# Editing a minibinder against signal recognition particle 19 kDa protein

The target was the signal recognition particle 19 kDa protein from Tylenchina, possibly a single domain of it: MAANAKHSEVSRWICIYPLYINSEKKLENGRRIPKDKAVKNPTAQEIYDVLVHHGLKCEIQPKVMHPREPDREPGFVGRVKVQLRNDDGSFVNEKFKNRKSLLFLAAEFIPKLKSRQDGPSASSTQAGNAAKSKKNKKR

The starting design was an 84-residue minibinder: DYEEEKEFVKEMQKEDPDFKEYYIVIDAETEEEGKEIAERIKKDFKELEVVGVTPEIEGDNPENNEAWIKFRNLDAALRKKKKQ

A model of the two together, with the target as the first chain:
């Protein structure tokens, strides 16, 4: 087997860990963006939702942790694998050419997810959410 | 790529201007690449001393490898004499 993994194979996809954008983590613990642009305790699912919404192919690996992540709580476990390039080497999306751009994308839009909206910003449709254990999705 | 890391260093200096030491984590497929980036930062930020560069291997795909670069803030050391 002389196979080189193609960009479309998950083994070549870029890893995004919640640790990278968590405002509660110090730089020495692996945060990779400024604290004032980071998100409090993001989950792999939230990262996945944002990236997929922006047209990227992603996979959640829910039991994988960054080697330096000490916090084993369920919300911190997991990573997202994302396809950055097509097999010919071109970018799947020309706006996102590296891992850091994906980190900023996730950090910007996670607070805007329906599950995170506890303010009145898009409140006209909230009346349907009567229970405490709701889907926390827009639909 | 380097311009994004340079901007990150500027933001970190604003976040904690009195820091003595901290890390940044960057994409670097090889240890040599990480050391090259650290040297560029040292040239652009004279107040920072590079203390060390540590590679971190994430699985078997080099595109996921990291470099953990530790800096010391020389300006903070100078201010030490004026405080109790």
């Amino acid at each position: 087997m002389a196979a080189n993994a193609k960009h479309s194979e998950v083994s070549r996809w870029i890893c995004i860990y919640p640790l990278y954008i968590n405002s509660e983590k110090k730089l020495e613990n692996g945060r990779r963006i400024p604290k004032d642009k980071a998100v409090k305790n993001p989950t792999a699912q939230e990262i996945y939702d944002v990236l997929v919404h922006h047209g990227l192919k992603c996979e959640i690996q829910p039991k994988v942790m960054h080697p330096r992540e000490p916090d084993r709580e369920p919300g911190f476990v997991g990573r997202v694998k994302v396809q950055l390039r097509n097999d010919d080497g071109s970018f799947v999306n020309e706006k996102f050419k590296n891992r850091k751009s994906l980190l900023f994308l996730a950090a910007e839009f996670i607070p805007k997810l329906k599950s995170r909206q506890d303010g009145p910003s898009a409140s006209s449709t909230q009346a349907g959410n009567a229970a405490k254990s709701k889907k926390n999705k827009k639909r | 790529d380097y311009e994004e890391e340079k901007e990150f260093v500027k933001e970190m200096q604003k976040e904690d201007p009195d820091f003595k030491e901290y890390y940044i984590v960057i994409d670097a497929e090889t240890e040599e690449e990480g050391k090259e980036i650290a040297e560029r930062i040292k040239k652009d930020f004279k107040e920072l001393e590079v203390v060390g560069v540590t590679p971190e291997i994430e699985g078997d795909n080099p595109e996921n490898n990291e470099a953990w670069i530790k800096f010391r803030n020389l300006d903070a050391a100078l201010r030490k004499k004026k405080k109790q």

The site was rich in basic residues. The binder's first helix lay against target L27 and R31 to K35, while its strands met target E28 to R32, H66, R68 and R99. A binder loop reached target R12 to C15.

All structures and binding outcomes here were computed, and none came from measurement. Each variant was made from the incumbent, the best design up to that point, and compared with it. Edits always name binder residues.

## 1. E4D and E11R

In the first helix, E4 hydrogen-bonded to target N98, and E11 rested on target P34 near the like-charged D36. On this prediction, E4D with E11R would make binding about the same, so the starting design remained the incumbent.

R11 formed a salt bridge with target D36 but came close to the positive K37, and D4 had no stable contact. Gains and losses may have cancelled.

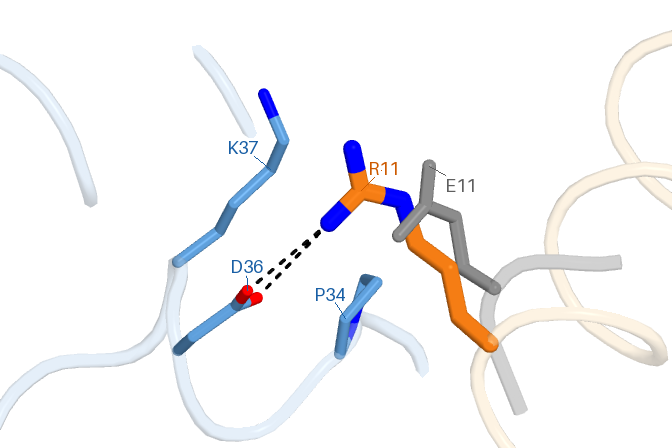
E11R beside target P34, D36 and K37, with the old side chain gray, the new one orange and target residues blue. Throughout, dashed lines are the polar contacts of just the one model drawn; some don't hold up in repeat predictions, and the text doesn't count them.

## 2. M12L, N64F and W68Y

Helix residue M12 touched target L27, and W68 in the third strand covered target N29, G30, H66 and R68. Loop residue N64 hydrogen-bonded to target R99 and the backbone of W13 and C15. Compared with the incumbent, M12L, N64F and W68Y produced much looser predicted binding and were dropped.

The binder could not be placed reliably. Phenylalanine cannot reproduce the hydrogen bonds of an amide side chain, which was one plausible cause among the three edits.

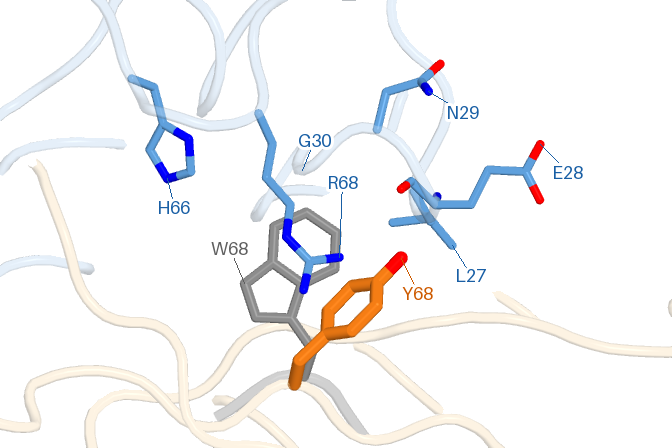
W68Y with target N29, G30, H66 and R68, the variant laid onto the earlier design's pose.

## 3. E56Y and N64L

E56 in the second strand formed a salt bridge with target R68, while N64 nestled against target I14 and C15. The computed binding call for E56Y with N64L was a large loss.

Again, no dependable arrangement emerged. Leucine is close to asparagine in size but nonpolar, and tyrosine lacks glutamate's charge, so both edits probably removed polar anchors.

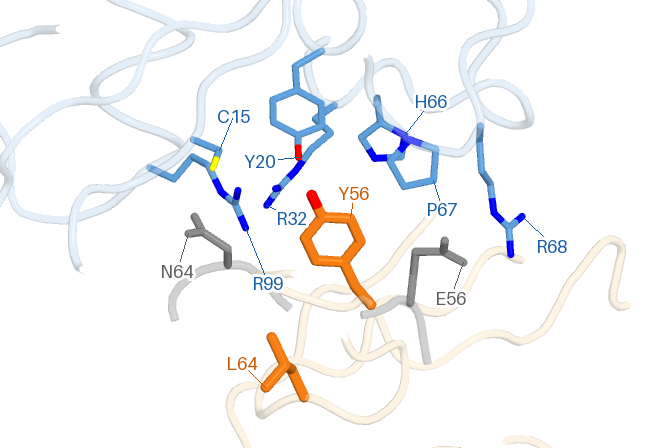
E56Y and N64L with target C15, P67, R68 and R99, overlaid on the earlier design's pose.

## 4. E56M, E58R and N64E

E56 paired with target R68, loop residue E58 hydrogen-bonded to target H66, and N64 held the target backbone at W13 and C15. On this prediction, E56M, E58R and N64E would make binding weaker.

The modelled complex was too uncertain to assign contacts. Glutamate at 64 would lack the amide's hydrogen-bond donor, and arginine at 58 would bring positive charge toward a basic surface. Either might have hurt, as might losing the acid at 56.

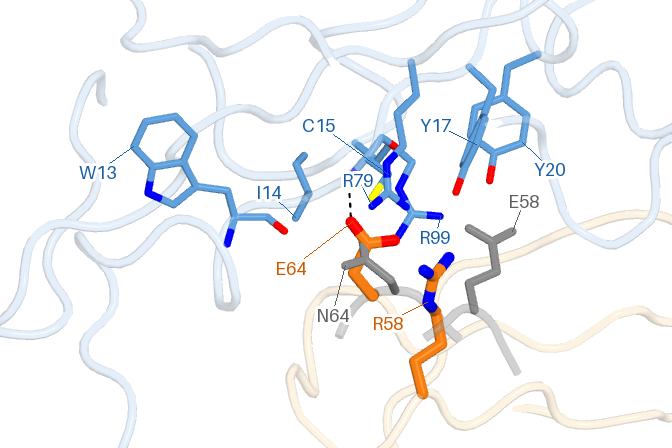
N64E and E58R with target W13, C15, Y17, R79 and R99.

## 5. F8L, I57K and E58A

Helix residue F8 lay on target R32, I33 and P34. I57 in the second strand had no lasting contact, and E58 bonded to target H66. Against the incumbent, F8L, I57K and E58A produced tighter predicted binding, and all three were carried forward.

L8 settled against target L27 and R32, K57 grazed target P67, and the A58 backbone hydrogen-bonded to target Y17. Binder E4, E11 and D60 gained packing against target K100, L27 and S11 respectively, although N64 lost its backbone bond to target R99. Smaller side chains at 8 and 58 may have let the helix and loop seat better, but no edit could be credited alone.

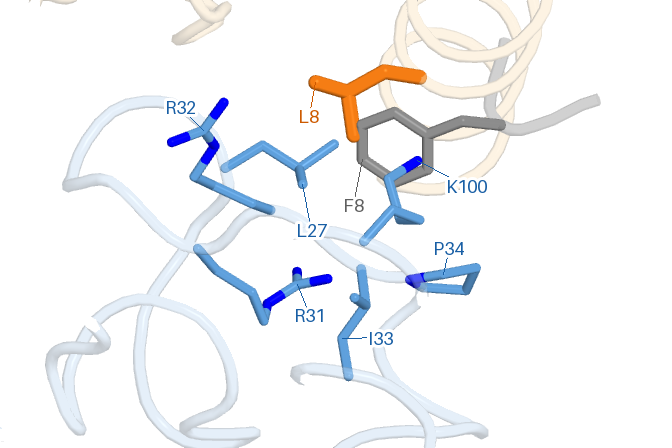
F8L with target L27, R32, I33 and P34.

## 6. D27G and D60S

D27 in the first strand formed salt bridges with target R32 and R99. Loop residue D60 did so with target R79 and K81, and also touched target S11. The predicted binding call for D27G with D60S was a large loss.

No trustworthy placement was found. Removing two acids from a basic site probably cost electrostatic attraction, and glycine may also have loosened the strand.

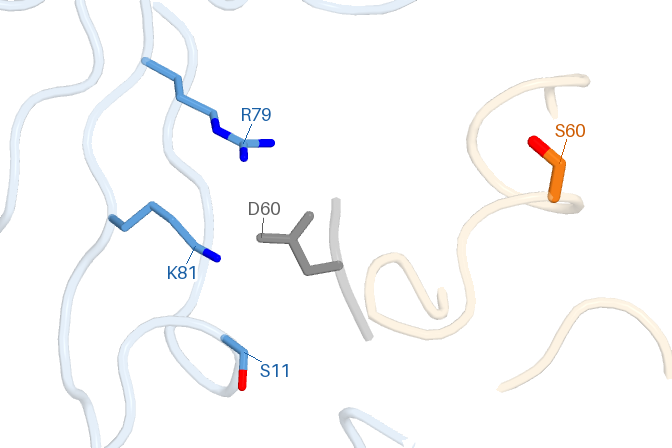
D60S with target S11, R79 and K81, the variant superimposed on the earlier design's pose.

## 7. E11V, E15L and E66D

E11 touched target L27 and P34 and bonded to the K35 backbone, while its helix neighbour E15 paired with target R31. In the third strand, E66 hydrogen-bonded to target Y20 and H66 and formed a salt bridge with R32. On this prediction, E11V, E15L and E66D would make binding much weaker.

V11 lost steady contact, and L15 traded the salt bridge for packing against target P34. D66 kept target Y20 but paired with R99 in place of R32. The loss of polar contacts in both helix and strand was a likely cause.

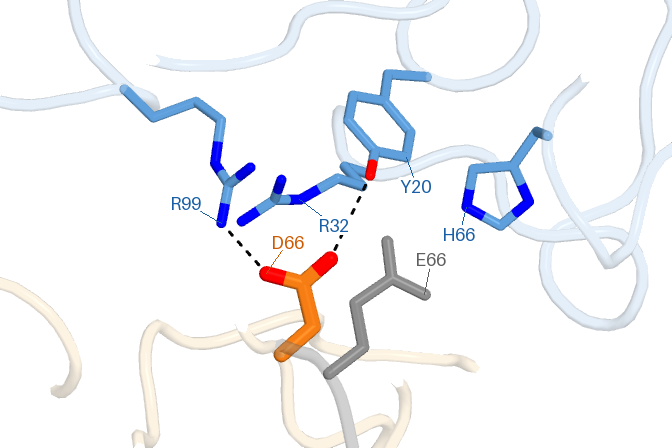
E66D with target Y20, R32, H66 and R99.

## 8. Y23L and E66D

Y23 in the first strand leaned on target E28, and E66 linked target Y20, H66 and R32. Compared with the incumbent, Y23L with E66D produced looser predicted binding.

L23 still touched target E28, and D66 kept those partners while adding target R99, so the local contacts did not explain the result. Binder E56, N61 and E63 each lost a contact, which suggested a shift in seating.

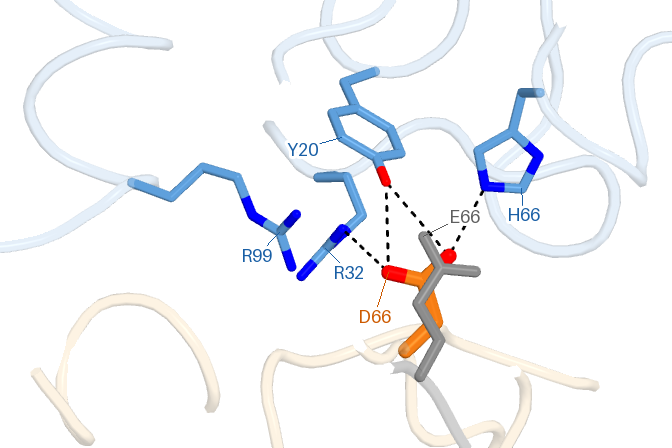
E66D among target Y20, R32, H66 and R99.

## 9. V25A

V25 in the first strand sat against target G30 and R32. The computed binding call for V25A was a gain, and the edit joined the incumbent.

A25 gave up that packing and made a backbone hydrogen bond to target R32, a bond also seen in the starting design. As the only edit, it accounted for the gain. A methyl group may have suited the close approach of the two chains better than branched valine.

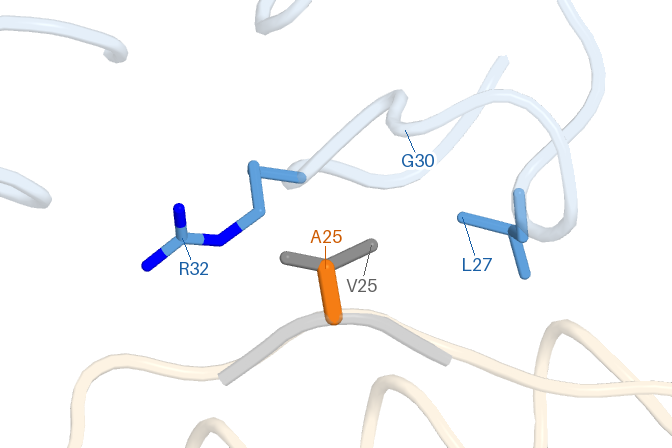
V25A with target L27, G30 and R32.

## 10. E11Q and E66L

E11 contacted target L27, P34 and the K35 backbone, and E66 retained its polar links to target Y20, H66 and R32. On this prediction, E11Q with E66L would make binding weaker.

Q11 kept only target P34, and L66 merely rested against target R32. Leucine can supply neither the hydrogen bonds nor the charge of a carboxylate, which probably contributed.

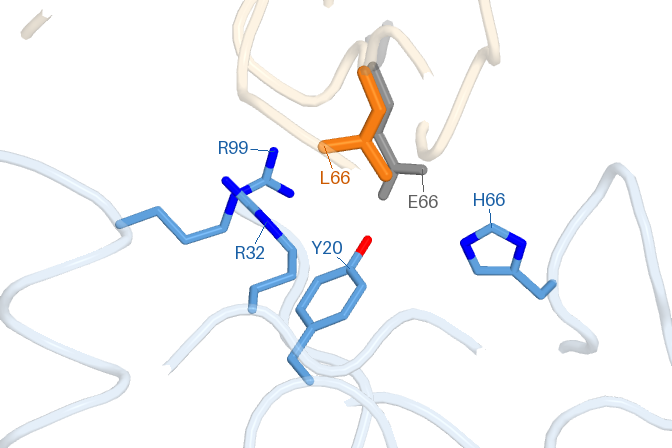
E66L with target Y20, R32, H66 and R99.

## 11. E4F and E56P

E4 and E56 formed salt bridges with target K100 and R68 respectively. Relative to the incumbent, E4F with E56P produced looser modelled binding.

F4 spread over target I33, P34, K100 and F104, whereas P56 had no stable partner. Nearby, A58 and D60 lost their bonds to target Y17 and K81. The added hydrophobic contact apparently did not repay the lost salt bridges, and proline may have distorted the strand leading into the loop.

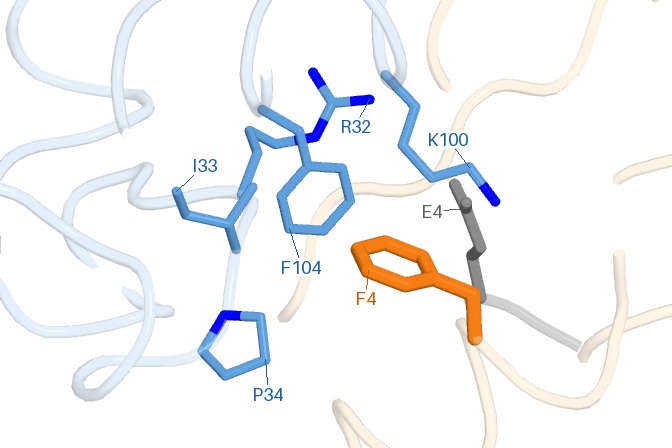
E4F with target I33, P34, K100 and F104.

## 12. E11S and Y23Q

E11 lay against target L27 and P34 and bonded to the K35 backbone. Y23 touched target E28, and their backbones shared a hydrogen bond. The predicted binding call for E11S with Y23Q was a large gain, and this variant became the incumbent.

Q23 preserved both interactions and added a hydrogen bond to the target E28 backbone. S11 stayed on target P34, while binder E15 took over bonding to the K35 backbone. The extra bond from glutamine and the removal of an acid near target D36 were both plausible benefits, though their shares could not be separated.

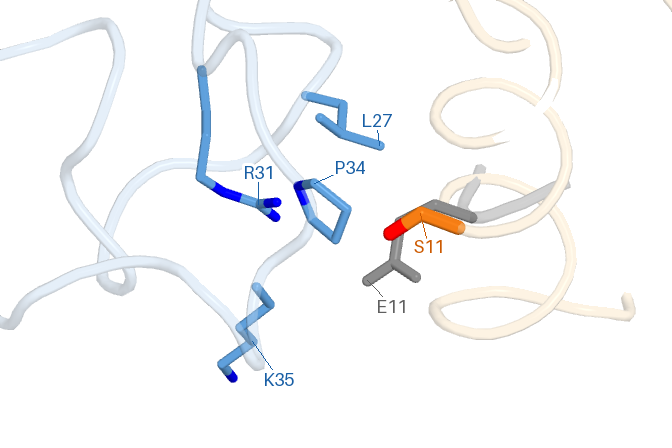
E11S with target L27, R31, P34 and K35.

## 13. Y22P, K46P and A58E

Y22 in the first strand covered target L27 and E28, loop residue K46 had no steady partner, and the A58 backbone bonded to target Y17. On this prediction, Y22P, K46P and A58E would make binding much weaker.

P22 lost its hold on the target. E58 engaged target Y17 and R79, but neighbouring D60 and N61 lost bonds to target K81 and S11. The missing aromatic packing, or backbone strain from the prolines, may have outweighed the new salt bridge.

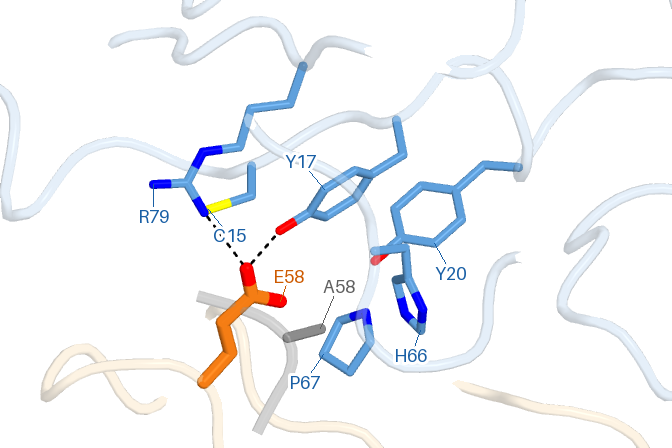
A58E with target Y17, H66 and R79.

## 14. S11G, E56M and G59A

S11 touched target P34, E56 met target P67 and R68, and loop residue G59 brushed target C15, Y17 and R79. Compared with the incumbent, S11G, E56M and G59A produced far looser predicted binding.

G11 and M56 only skimmed target L27 and R68 respectively, and A59 made no lasting contact. Methionine gave up the salt bridge, and glycine may have destabilized the helix, so several causes were possible.

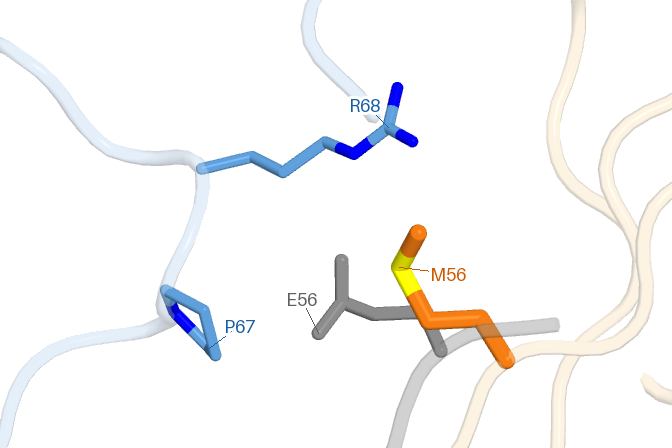
E56M with target P67 and R68.

## 15. D60P

D60 rested on target S11 and formed a salt bridge with target K81. The computed binding call for D60P alone was a loss.

P60 touched target A2 instead, while binder Q23 and A58 each lost a hydrogen bond. Proline both removed the charge and restricted the backbone, which probably changed how the loop met the target.

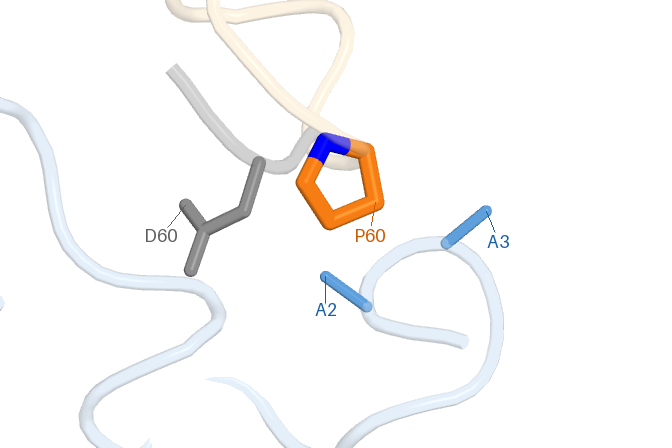
D60P with target A2 and A3, the old binder laid onto the new pose.

## 16. L8F and Q23Y

L8 fitted against target L27, R32 and I33, and Q23 hydrogen-bonded to the target E28 backbone. On this prediction, restoring the starting residues with L8F and Q23Y would make binding much weaker.

F8 added contact with target P34, but Y23 lost the hydrogen bonds to target E28, and binder Y22 came away from target L27 and E28. The bulkier rings may have displaced the first strand, consistent with variants 5 and 12.

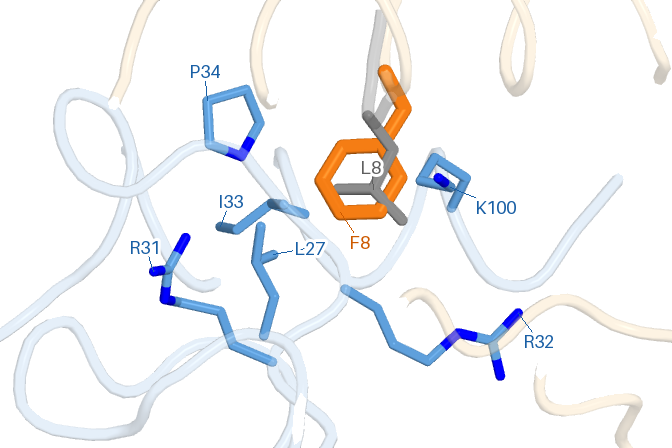
L8F with target L27, R32, I33 and P34.

## 17. L8I and E56Y

L8 contacted target L27, R32 and I33, while E56 touched target P67 and paired with R68. Against the incumbent, L8I with E56Y produced much looser predicted binding.

I8 exchanged target R32 for P34, and Y56 kept only target P67. Binder E15, Q23 and A58 each lost a hydrogen bond. The missing salt bridge was a likely contributor, although isoleucine's different branching may also have moved the helix.

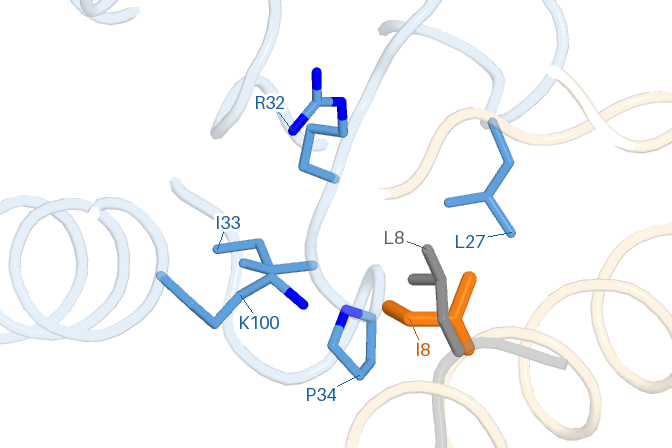
L8I with target L27, R32, I33 and P34.

## 18. Q23R and N64F

Q23 bonded to the target E28 backbone, and N64 to target R99 and the backbone of W13 and C15. The predicted binding call for Q23R with N64F was a large loss.

R23 kept a hydrogen bond to target E28 but lost the backbone pairing and approached the positive target R68. F64 retained only packing against target I14. Charge repulsion and the loss of the loop's hydrogen bonds probably both mattered.

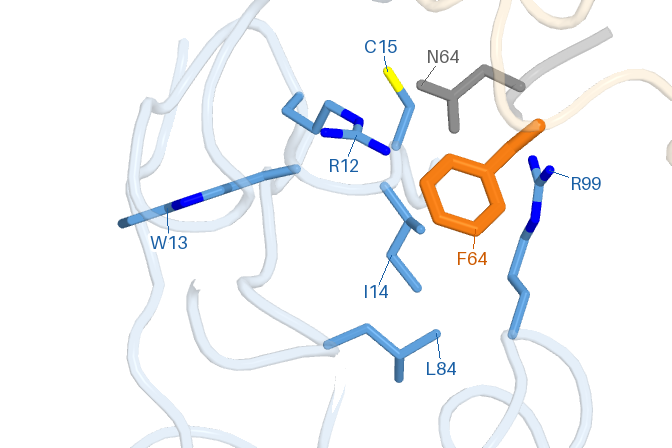
N64F with target W13, I14, C15 and R99.

## The best design and what the target favored

Variant 12 was the best overall. It carried F8L, E11S, Y23Q, V25A, I57K and E58A, had a confidently modelled interface, and was predicted to bind far better than the start.

Its sequence was: DYEEEKELVKSMQKEDPDFKEYQIAIDAETEEEGKEIAERIKKDFKELEVVGVTPEKAGDNPENNEAWIKFRNLDAALRKKKKQ

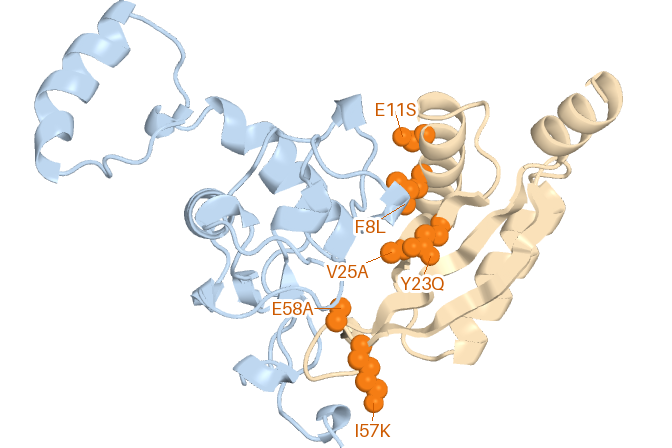
The final complex, with the target pale blue, the binder pale orange and side chains that differ from the start as orange spheres.

The predictions favored acids facing the target's basic residues: binder E15 at target R31, D27 at R32 and R99, E56 at R68, D60 at K81, and E66 at R32 with hydrogen bonds to Y20 and H66. They also favored amides able to bond to the target backbone, with binder Q23 at target E28 and N64 at W13 and C15. Every variant that replaced E56, N64 or E66 fared worse, although each carried other edits too.

For packing, the preferred design combined leucine at binder position 8, serine at 11, and alanine at 25 and 58, of which only A25 was tested alone. It kept Y22 over target L27 and E28, and W68 over target N29, G30 and R68. The predictions argued against trading the polar anchors for hydrophobic groups, restoring aromatic rings at both 8 and 23, and introducing proline or glycine into the contacting helix, strands or loop.